Changes to a minibinder against an acyl-CoA thioester hydrolase

The target is an acyl-CoA thioester hydrolase from Chitinimonas.

Target sequence: MTAAPPLTVDVFAMRWGDMDALGHLNNTLYYRFCEEARVNWLARHGWGVALSGGSGPILAASSCQFRQPLVYPCAVRVETFVKQIGNRSFTLAHRLSRDDAPEQTAAEAEAVIVWCDYTSGSALPLPDTLRAQLSGAPA

Starting binder: MEITFTRLSPGRYQVMFESGDTHYDLYIFALGVKDDDEKESRFYDDVLEILNNFDIPADEIEEILREIMRLYREDQAAQ

This is the structural model for those sequences.
Amino acid sequence: MTAAPPLTVDVFAMRWGDMDALGHLNNTLYYRFCEEARVNWLARHGWGVALSGGSGPILAASSCQFRQPLVYPCAVRVETFVKQIGNRSFTLAHRLSRDDAPEQTAAEAEAVIVWCDYTSGSALPLPDTLRAQLSGAPA
Amino acid sequence: MEITFTRLSPGRYQVMFESGDTHYDLYIFALGVKDDDEKESRFYDDVLEILNNFDIPADEIEEILREIMRLYREDQAAQ
Repeated sequence: MTAAPPLTVDVFAMRWGDMDALGHLNNTLYYRFCEEARVNWLARHGWGVALSGGSGPILAASSCQFRQPLVYPCAVRVETFVKQIGNRSFTLAHRLSRDDAPEQTAAEAEAVIVWCDYTSGSALPLPDTLRAQLSGAPA
Repeated sequence: MEITFTRLSPGRYQVMFESGDTHYDLYIFALGVKDDDEKESRFYDDVLEILNNFDIPADEIEEILREIMRLYREDQAAQ
């Protein structure tokens, strides 16, 4: 995948009810775990829901490649990596696995995040502080 | 190719499709576009920009974009 260390690692408990009729983690919940990981990182760095007035991140696109099913009980490990930092957007990559077998990839996902003026819907340059945080630059 | 095209609200669309083993979910916003002739061009450019963020071969991007634009035009004509 990437040689750089992950931006963050999150571990989520899978619930029995998260499985679909086939006995595996519902495909929609892979996206939900990735979303939670992104939201957690953003919030920890000051980019929470109730912050910066009329601008902030918007999910423009996501993708997911399912490799192995996840079956309850399972602690789901989500590693988040910065794939790309653009002028007005950034792309995160996520690797999902069982926490007790992290070398066995269960799914790989990507999320394209655009910084937007919420009123106009126009894309804005990433705040300098956010760009630095994504790059791992010193505070 | 199976593409799900959903108008969420005026100027806001969700497009879902699969390519190989990968599932894609795109959100396209055309807010603030005032000229009707410009809306389609803006939609096209936004979709293309989003698709180019992924590792999709260029010939496949052409096919996907063509089908998405067909669905967009159908949605616009039905209004």

All structures and shifts in binding described here are computed predictions, and none has been checked by experiment.

1. The first step applies Y24A+L31R+F54L to the starting binder, the initial reference. Binder Y24 rests on target S63, L31 on target G121, and F54 on target A61, S62, S63, E110 and V112. With these changes in place, the binder is predicted to underperform the reference by a wide margin. No reliable bound arrangement emerges. Removing two aromatic rings plausibly costs packing, but their share cannot be separated from that of the new charge.

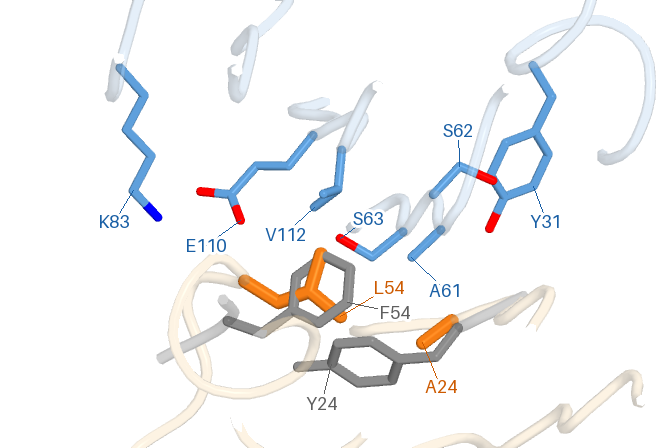
F54L and Y24A near target A61, S62, S63 and V112, with old side chains gray, new ones orange and target residues blue. Only one of the repeated predictions is pictured each time, with dashes for its possible hydrogen bonds; the text follows the consensus of the predictions, so the two can differ.

2. Y24H+Y27M+F54T replaces the same two rings and binder Y27, which lies against target L59 and A60 and pairs with the A60 backbone. The predicted consequence is that binding worsens greatly. The binder sits differently: M27 pairs with target S62 and touches target Y31, while H24 meets target Q65 and T54 grazes it. The aromatic side chains may together help set the alignment of the paired strands.

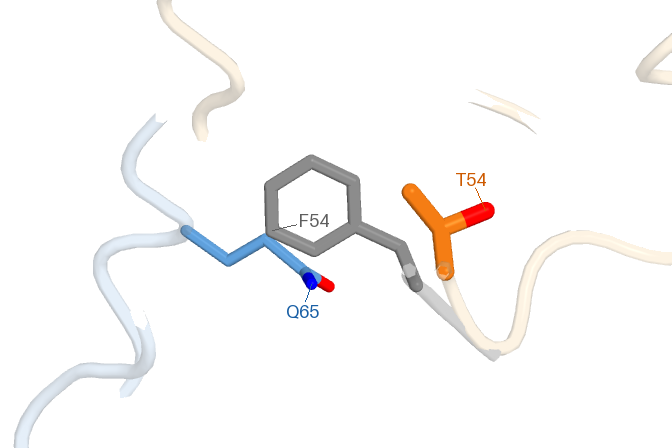
F54T near target Q65, with the old binder laid onto the new pose.

3. In D21N+Y27M+N53S, the outgoing residues touch target Q65, L59 and A60, and V112, respectively. What this variant does to predicted binding is reduce it. Binder N21 still meets target Q65, and M27 keeps its hold on target A60 but loses L59. Binder S53 trades target V112 for a hydrogen bond from its backbone to target K83. Thinner nonpolar packing is a possible cause.

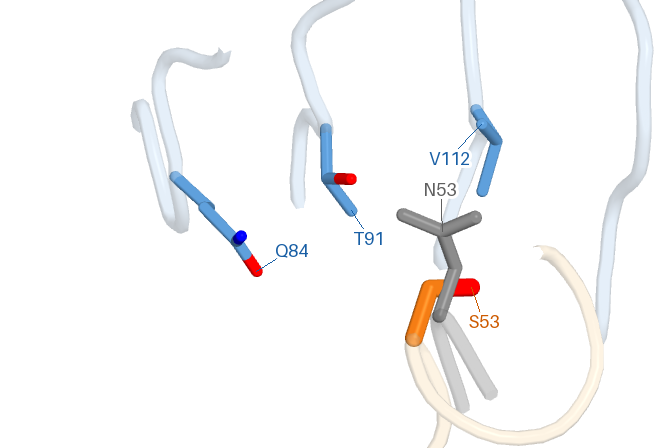
N53S beside target Q84, T91 and V112.

4. T22N+G32L+D55E alters binder T22, which grazes target S63 to Q65, G32, which grazes target S120, and D55, which forms a salt bridge with target K83 near the like-charged E110. So changed, the binder is expected to fall far short of the reference. Binder N22 and L32 remain marginal contacts, and E55 has no lasting partner. The lost bridge may contribute, as may replacing a loop glycine, which allows backbone angles that leucine disfavors.

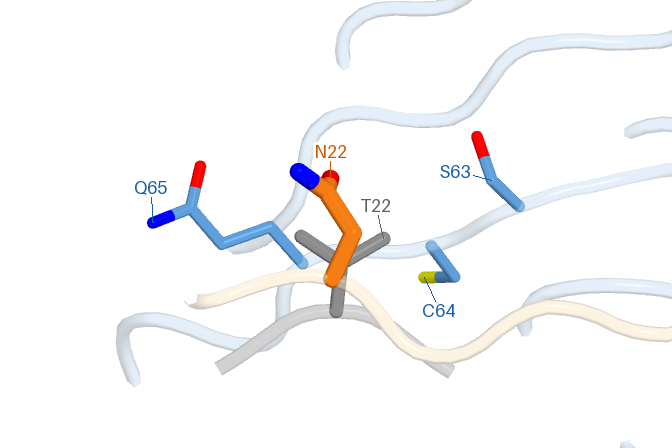
T22N beside target S63, C64 and Q65.

5. I50L changes a residue in the binder's first helix that only brushes target A60 and A61. Its computed consequence is that binding improves, and this variant becomes the reference. Binder L50 now packs against both alanines, while L26 eases off target A61. Leucine branches farther from the backbone than isoleucine, which probably brings its methyl groups onto this low, nonpolar surface. It also generally suits a helix better.

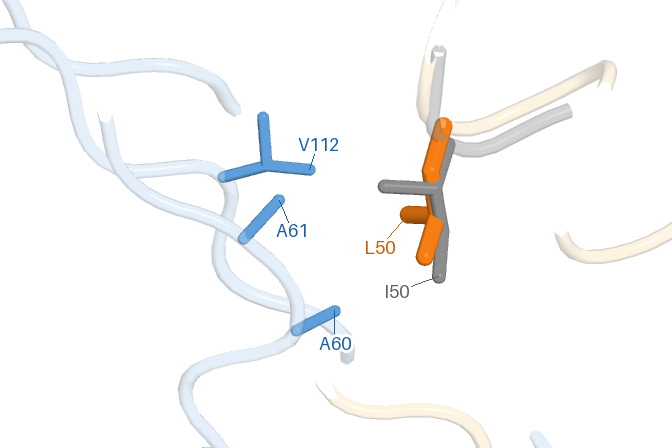
I50L beside target A60, A61 and V112.

6. Y27F+L50W+D55R acts on binder Y27, over target L59 and A60, on L50, over target A60 and A61, and on D55, now only just reaching target K83. What the variant does to modelled binding is reduce it sharply. Binder F27 keeps the tyrosine's contacts and W50 extends to target V112 and V114, while H23 leaves target F66 and hydrogen-bonds to target Y31. Binder R55 brings a positive charge close to target K83. Repulsion or the bulk of tryptophan may outweigh the added contact.

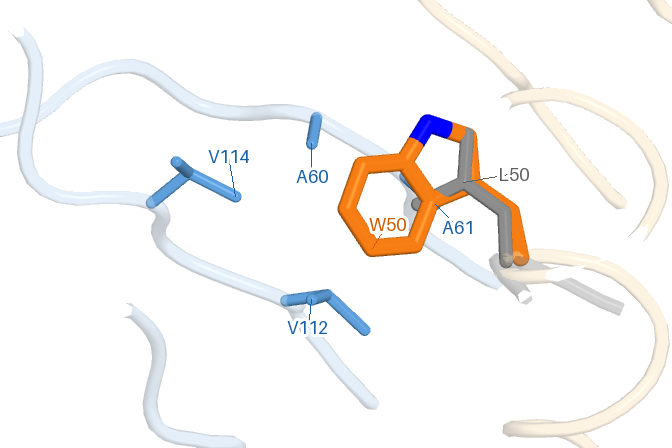
L50W beside target A60, A61, V112 and V114.

7. L26K+F29W+L31R replaces binder L26, lightly touching target A60 and A61, F29, on target I58, and L31, on target G121. With these in place, the binder is predicted to underperform the reference severely. The complex cannot be modelled with confidence, so any reason is tentative, but a lysine facing two alanines could be partly buried with no compensating charge.

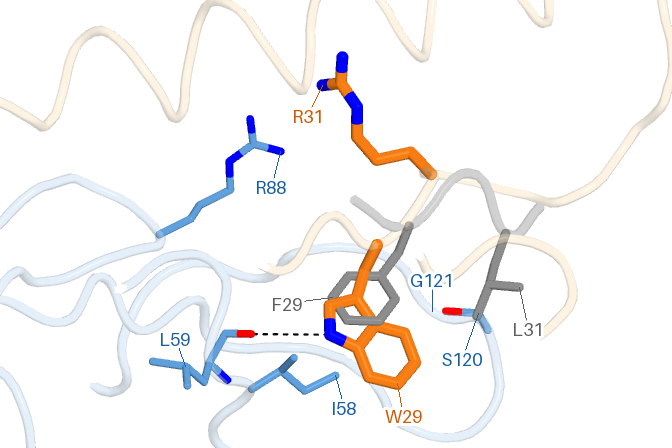
F29W and L31R with target I58, L59, R88, S120 and G121.

8. F29L removes the binder ring that lies on target I58. The predicted result is that binding holds, and the change is not kept. Binder L29 leans on target G121 instead, and L31 loses its contact there. Neither the ring nor that L31 contact appears indispensable.

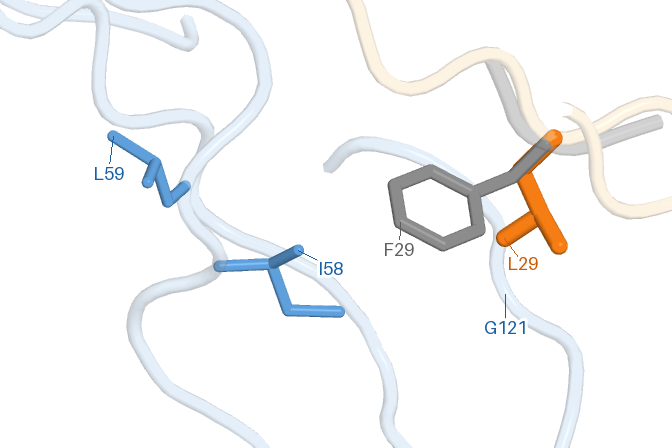
F29L beside target I58, L59 and G121.

9. Y24T+L31Q+N53V changes the binder residues resting on target S63, G121 and V112, respectively. Its effect on computed binding is a large reduction. All three keep their partners. Binder Y27 loses its packing on target A60, yet other contacts appear, including a backbone hydrogen bond between binder D21 and target F66. The contacts do not explain so large a loss.

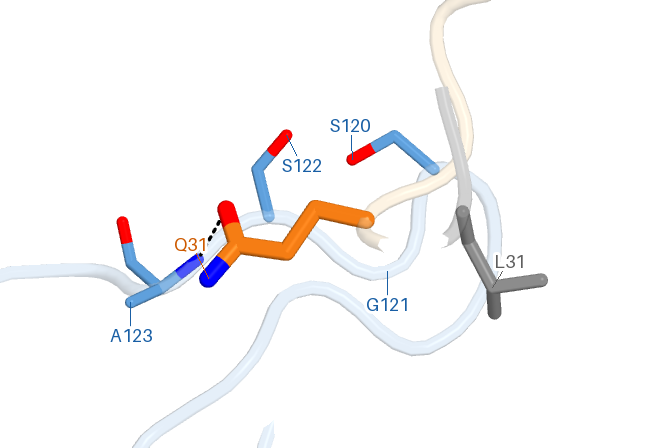
L31Q beside target S120, G121, S122 and A123.

10. T22V+F29R+Y44H involves binder T22, which skims target S63 to Q65, F29, on target I58, and Y44, which has no stable target contact. With this set in place, the binder is predicted to outperform the reference, and all three changes are carried forward alongside I50L. Binder V22 packs against target Q65, R29 still lies on target I58, and H44 stays clear. Valine suits a strand, and arginine's aliphatic stem can stand in for a ring, but no single change can be credited.

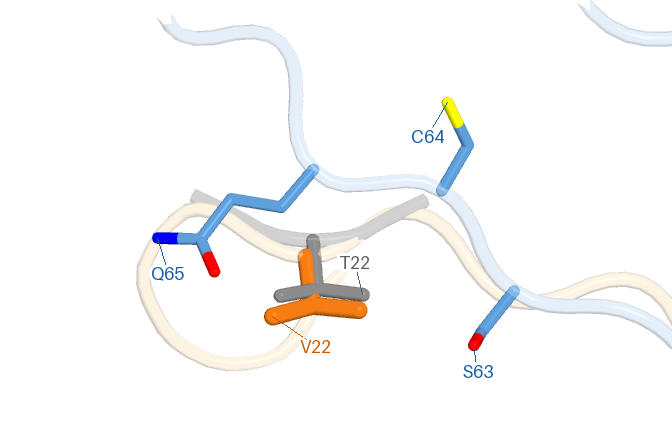
T22V beside target S63, C64 and Q65.

11. D21G+D25F+Y27N replaces binder D21, on target Q65, and D25 and Y27, whose backbones pair with target S62 and A60. The expected consequence is that binding holds, so the reference stays. Both pairings survive. Binder G21 makes only faint contact, but F25 covers target L59 and N27 hydrogen-bonds to that residue's backbone. These strand positions probably tolerate variety because much of their grip comes from the main chain.

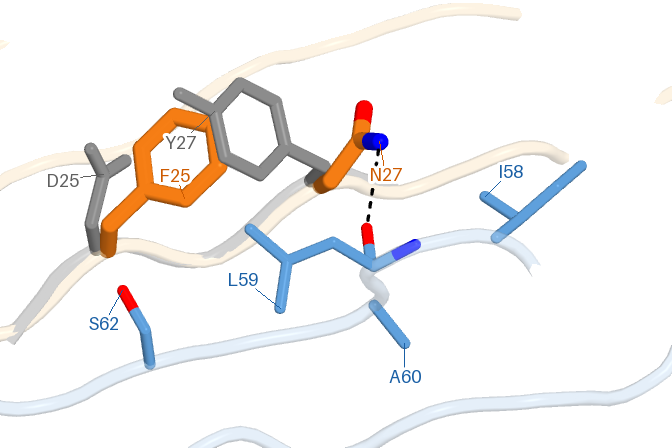
Y27N and D25F beside target I58, L59, A60 and S62.

12. L26F+Y27W+F54Y enlarges binder L26, just reaching target A60 and A61, Y27, on target A60, and F54, on target A61 to S63, E110 and V112. What this does to predicted binding is reduce it greatly. Binder F26 and W27 gain packing on target A61 and L59, respectively, but Y54 retains only target A61 and S63, and the bridge from binder D55 to target K83 breaks. The site may lack room for tyrosine's hydroxyl.

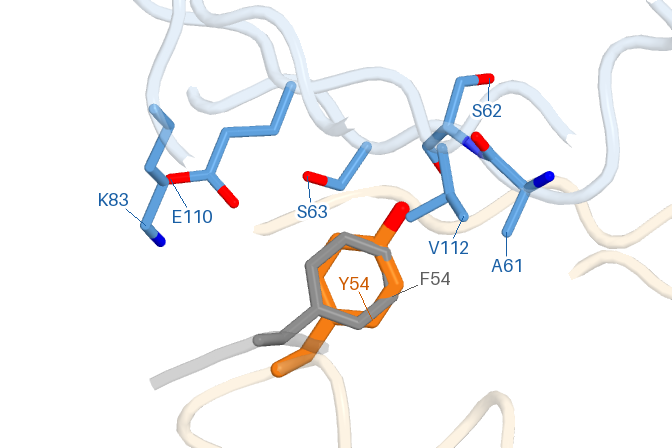
F54Y among target A61, S62, S63, K83, E110 and V112.

13. D21N+Y24M+D55E changes the binder residues that meet target Q65, S63 and K83, respectively. Carrying these, the binder is computed to trail the reference by far. Binder N21 and H23 gain hydrogen bonds to target Q65 and Y31, M24 stays on target S63, and E55 loses contact. The new bonds apparently cannot make up for the missing ring, the missing salt bridge, or both.

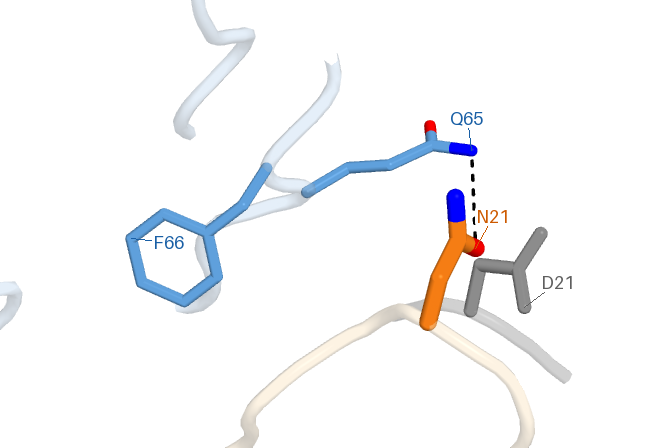
D21N beside target Q65 and F66.

14. Y24Q+R29Y+L50V replaces binder side chains lying on target S63, I58 and A60, respectively. The modelled consequence is that binding worsens drastically. There is no trustworthy pose to inspect. Valine may be too short to reach the surface that leucine covers, and the binder's ring at position 24 is again absent.

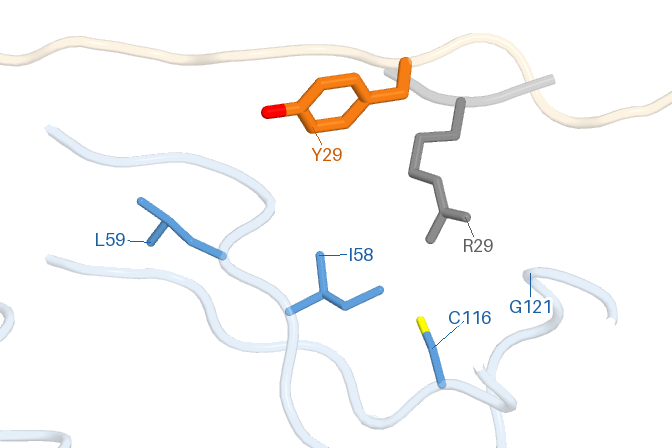
R29Y near target I58, L59, C116 and G121, with the variant laid onto the earlier design's pose.

15. E60D shortens a residue in the binder's second helix that has no lasting contact with the target. What it does to predicted binding is essentially nothing, and it is not kept. Binder D60 is likewise out of reach and keeps the same charge, which probably explains the indifference.

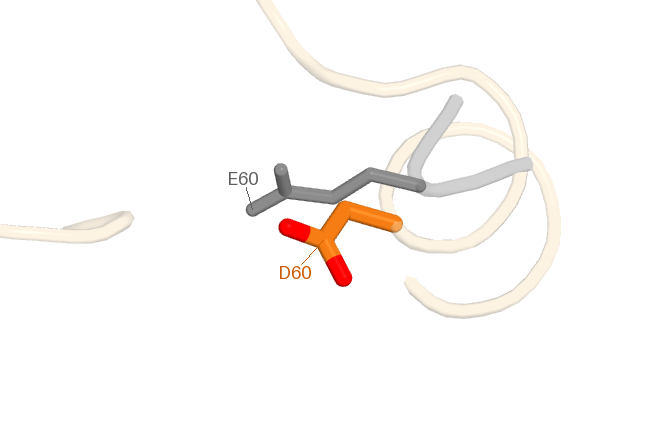
E60D, with no target residue close enough to be drawn.

16. K34E reverses the charge of a binder loop residue with no regular target partner. With K34E in place, the binder is predicted to match the reference, which is retained. Binder E34 finds no partner either, suggesting that charge here matters little.

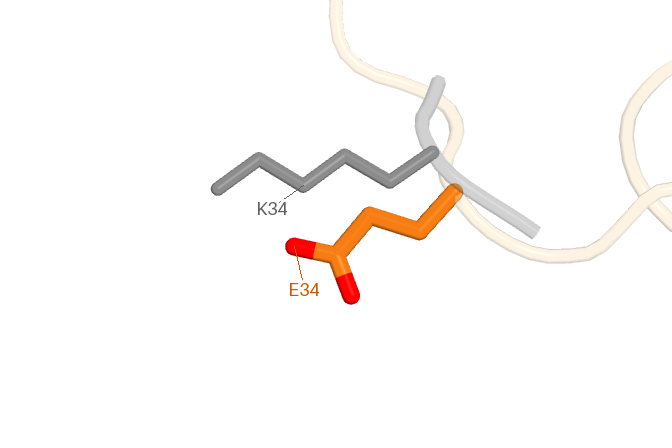
K34E, with no target residue near enough to appear.

17. D25V+L26F+D55E alters binder D25, paired with target S62, L26, skimming target A60 and A61, and D55, bridged to target K83. The computed consequence is that binding holds, leaving the reference unchanged. Binder V25 keeps the backbone pairing, F26 settles on target A61, E55 only grazes target K83, and F54 loses target S62. Either new packing compensates or the bridge is worth little, so D55E alone need not account for the losses in steps 4 and 13.

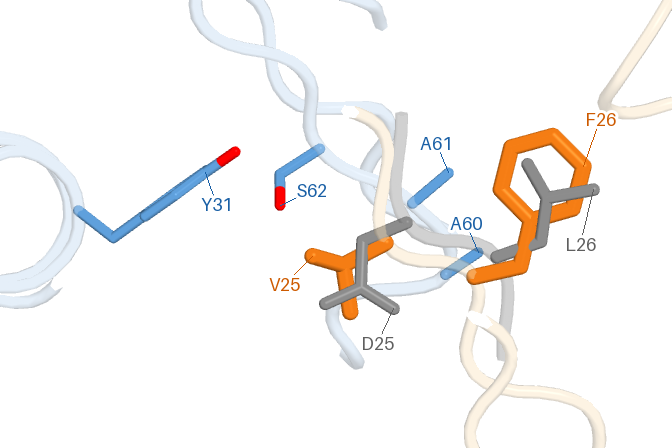
D25V and L26F beside target Y31, A60, A61 and S62.

18. V22I+F54I+D55G replaces binder V22, on target Q65, F54, on target A61 to S63, E110 and V112, and D55, the partner of target K83. What the variant does to expected binding is reduce it. Both isoleucines keep their predecessors' partners, while binder G55 has none. The lost bridge, a looser loop or a poorer fit than the flat ring gives could each contribute.

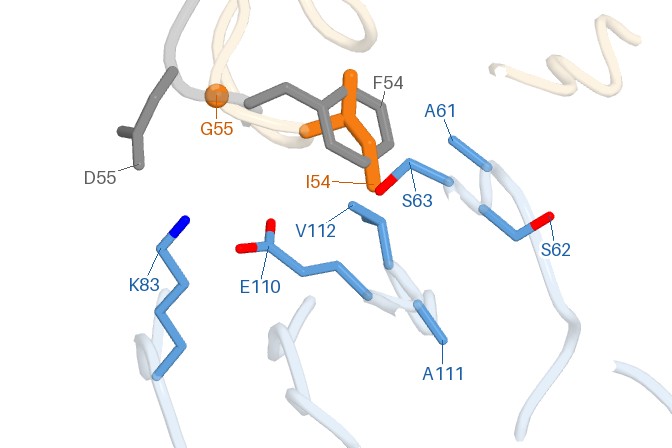
F54I and D55G among target A61, S62, S63, K83, E110 and V112.

The best design is that of step 10, T22V+F29R+Y44H+I50L relative to the start. It is predicted to bind better than the starting binder, and its interface is modelled with confidence.

Final binder: MEITFTRLSPGRYQVMFESGDVHYDLYIRALGVKDDDEKESRFHDDVLELLNNFDIPADEIEEILREIMRLYREDQAAQ

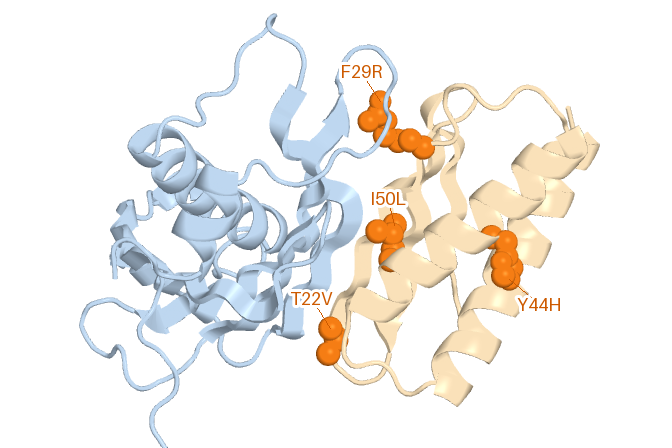
The whole final complex, with the target pale blue, the binder pale orange and the side chains that differ from the start as orange spheres.

The predictions favor a binder that lays a strand along the target's, with backbone hydrogen bonds from binder positions 23, 25 and 27 to target C64, S62 and A60. Side chains at binder 25 and 27 can vary while that pairing persists, and position 29 accepts phenylalanine, leucine or arginine. Valine at binder 22, against target Q65, belongs to a favorable combination.

Beside the strand, the predictions favor closely sized nonpolar packing: leucine at binder 50 over target A60, the only gain traced to a single change, and phenylalanine at binder 54 across target A61 to S63, E110 and V112. Binder Y24, L31, N53 and F54 are best retained, since every variant replacing them fares worse, although always with other changes present. Aspartate at binder 55 suits target K83, though its bridge is not always needed. On the same combined evidence, the things to avoid are a positive charge at binder 26, 31 or 55, a smaller or much larger residue at 50, and giving up the rings at 24 and 54, even when new contacts appear elsewhere.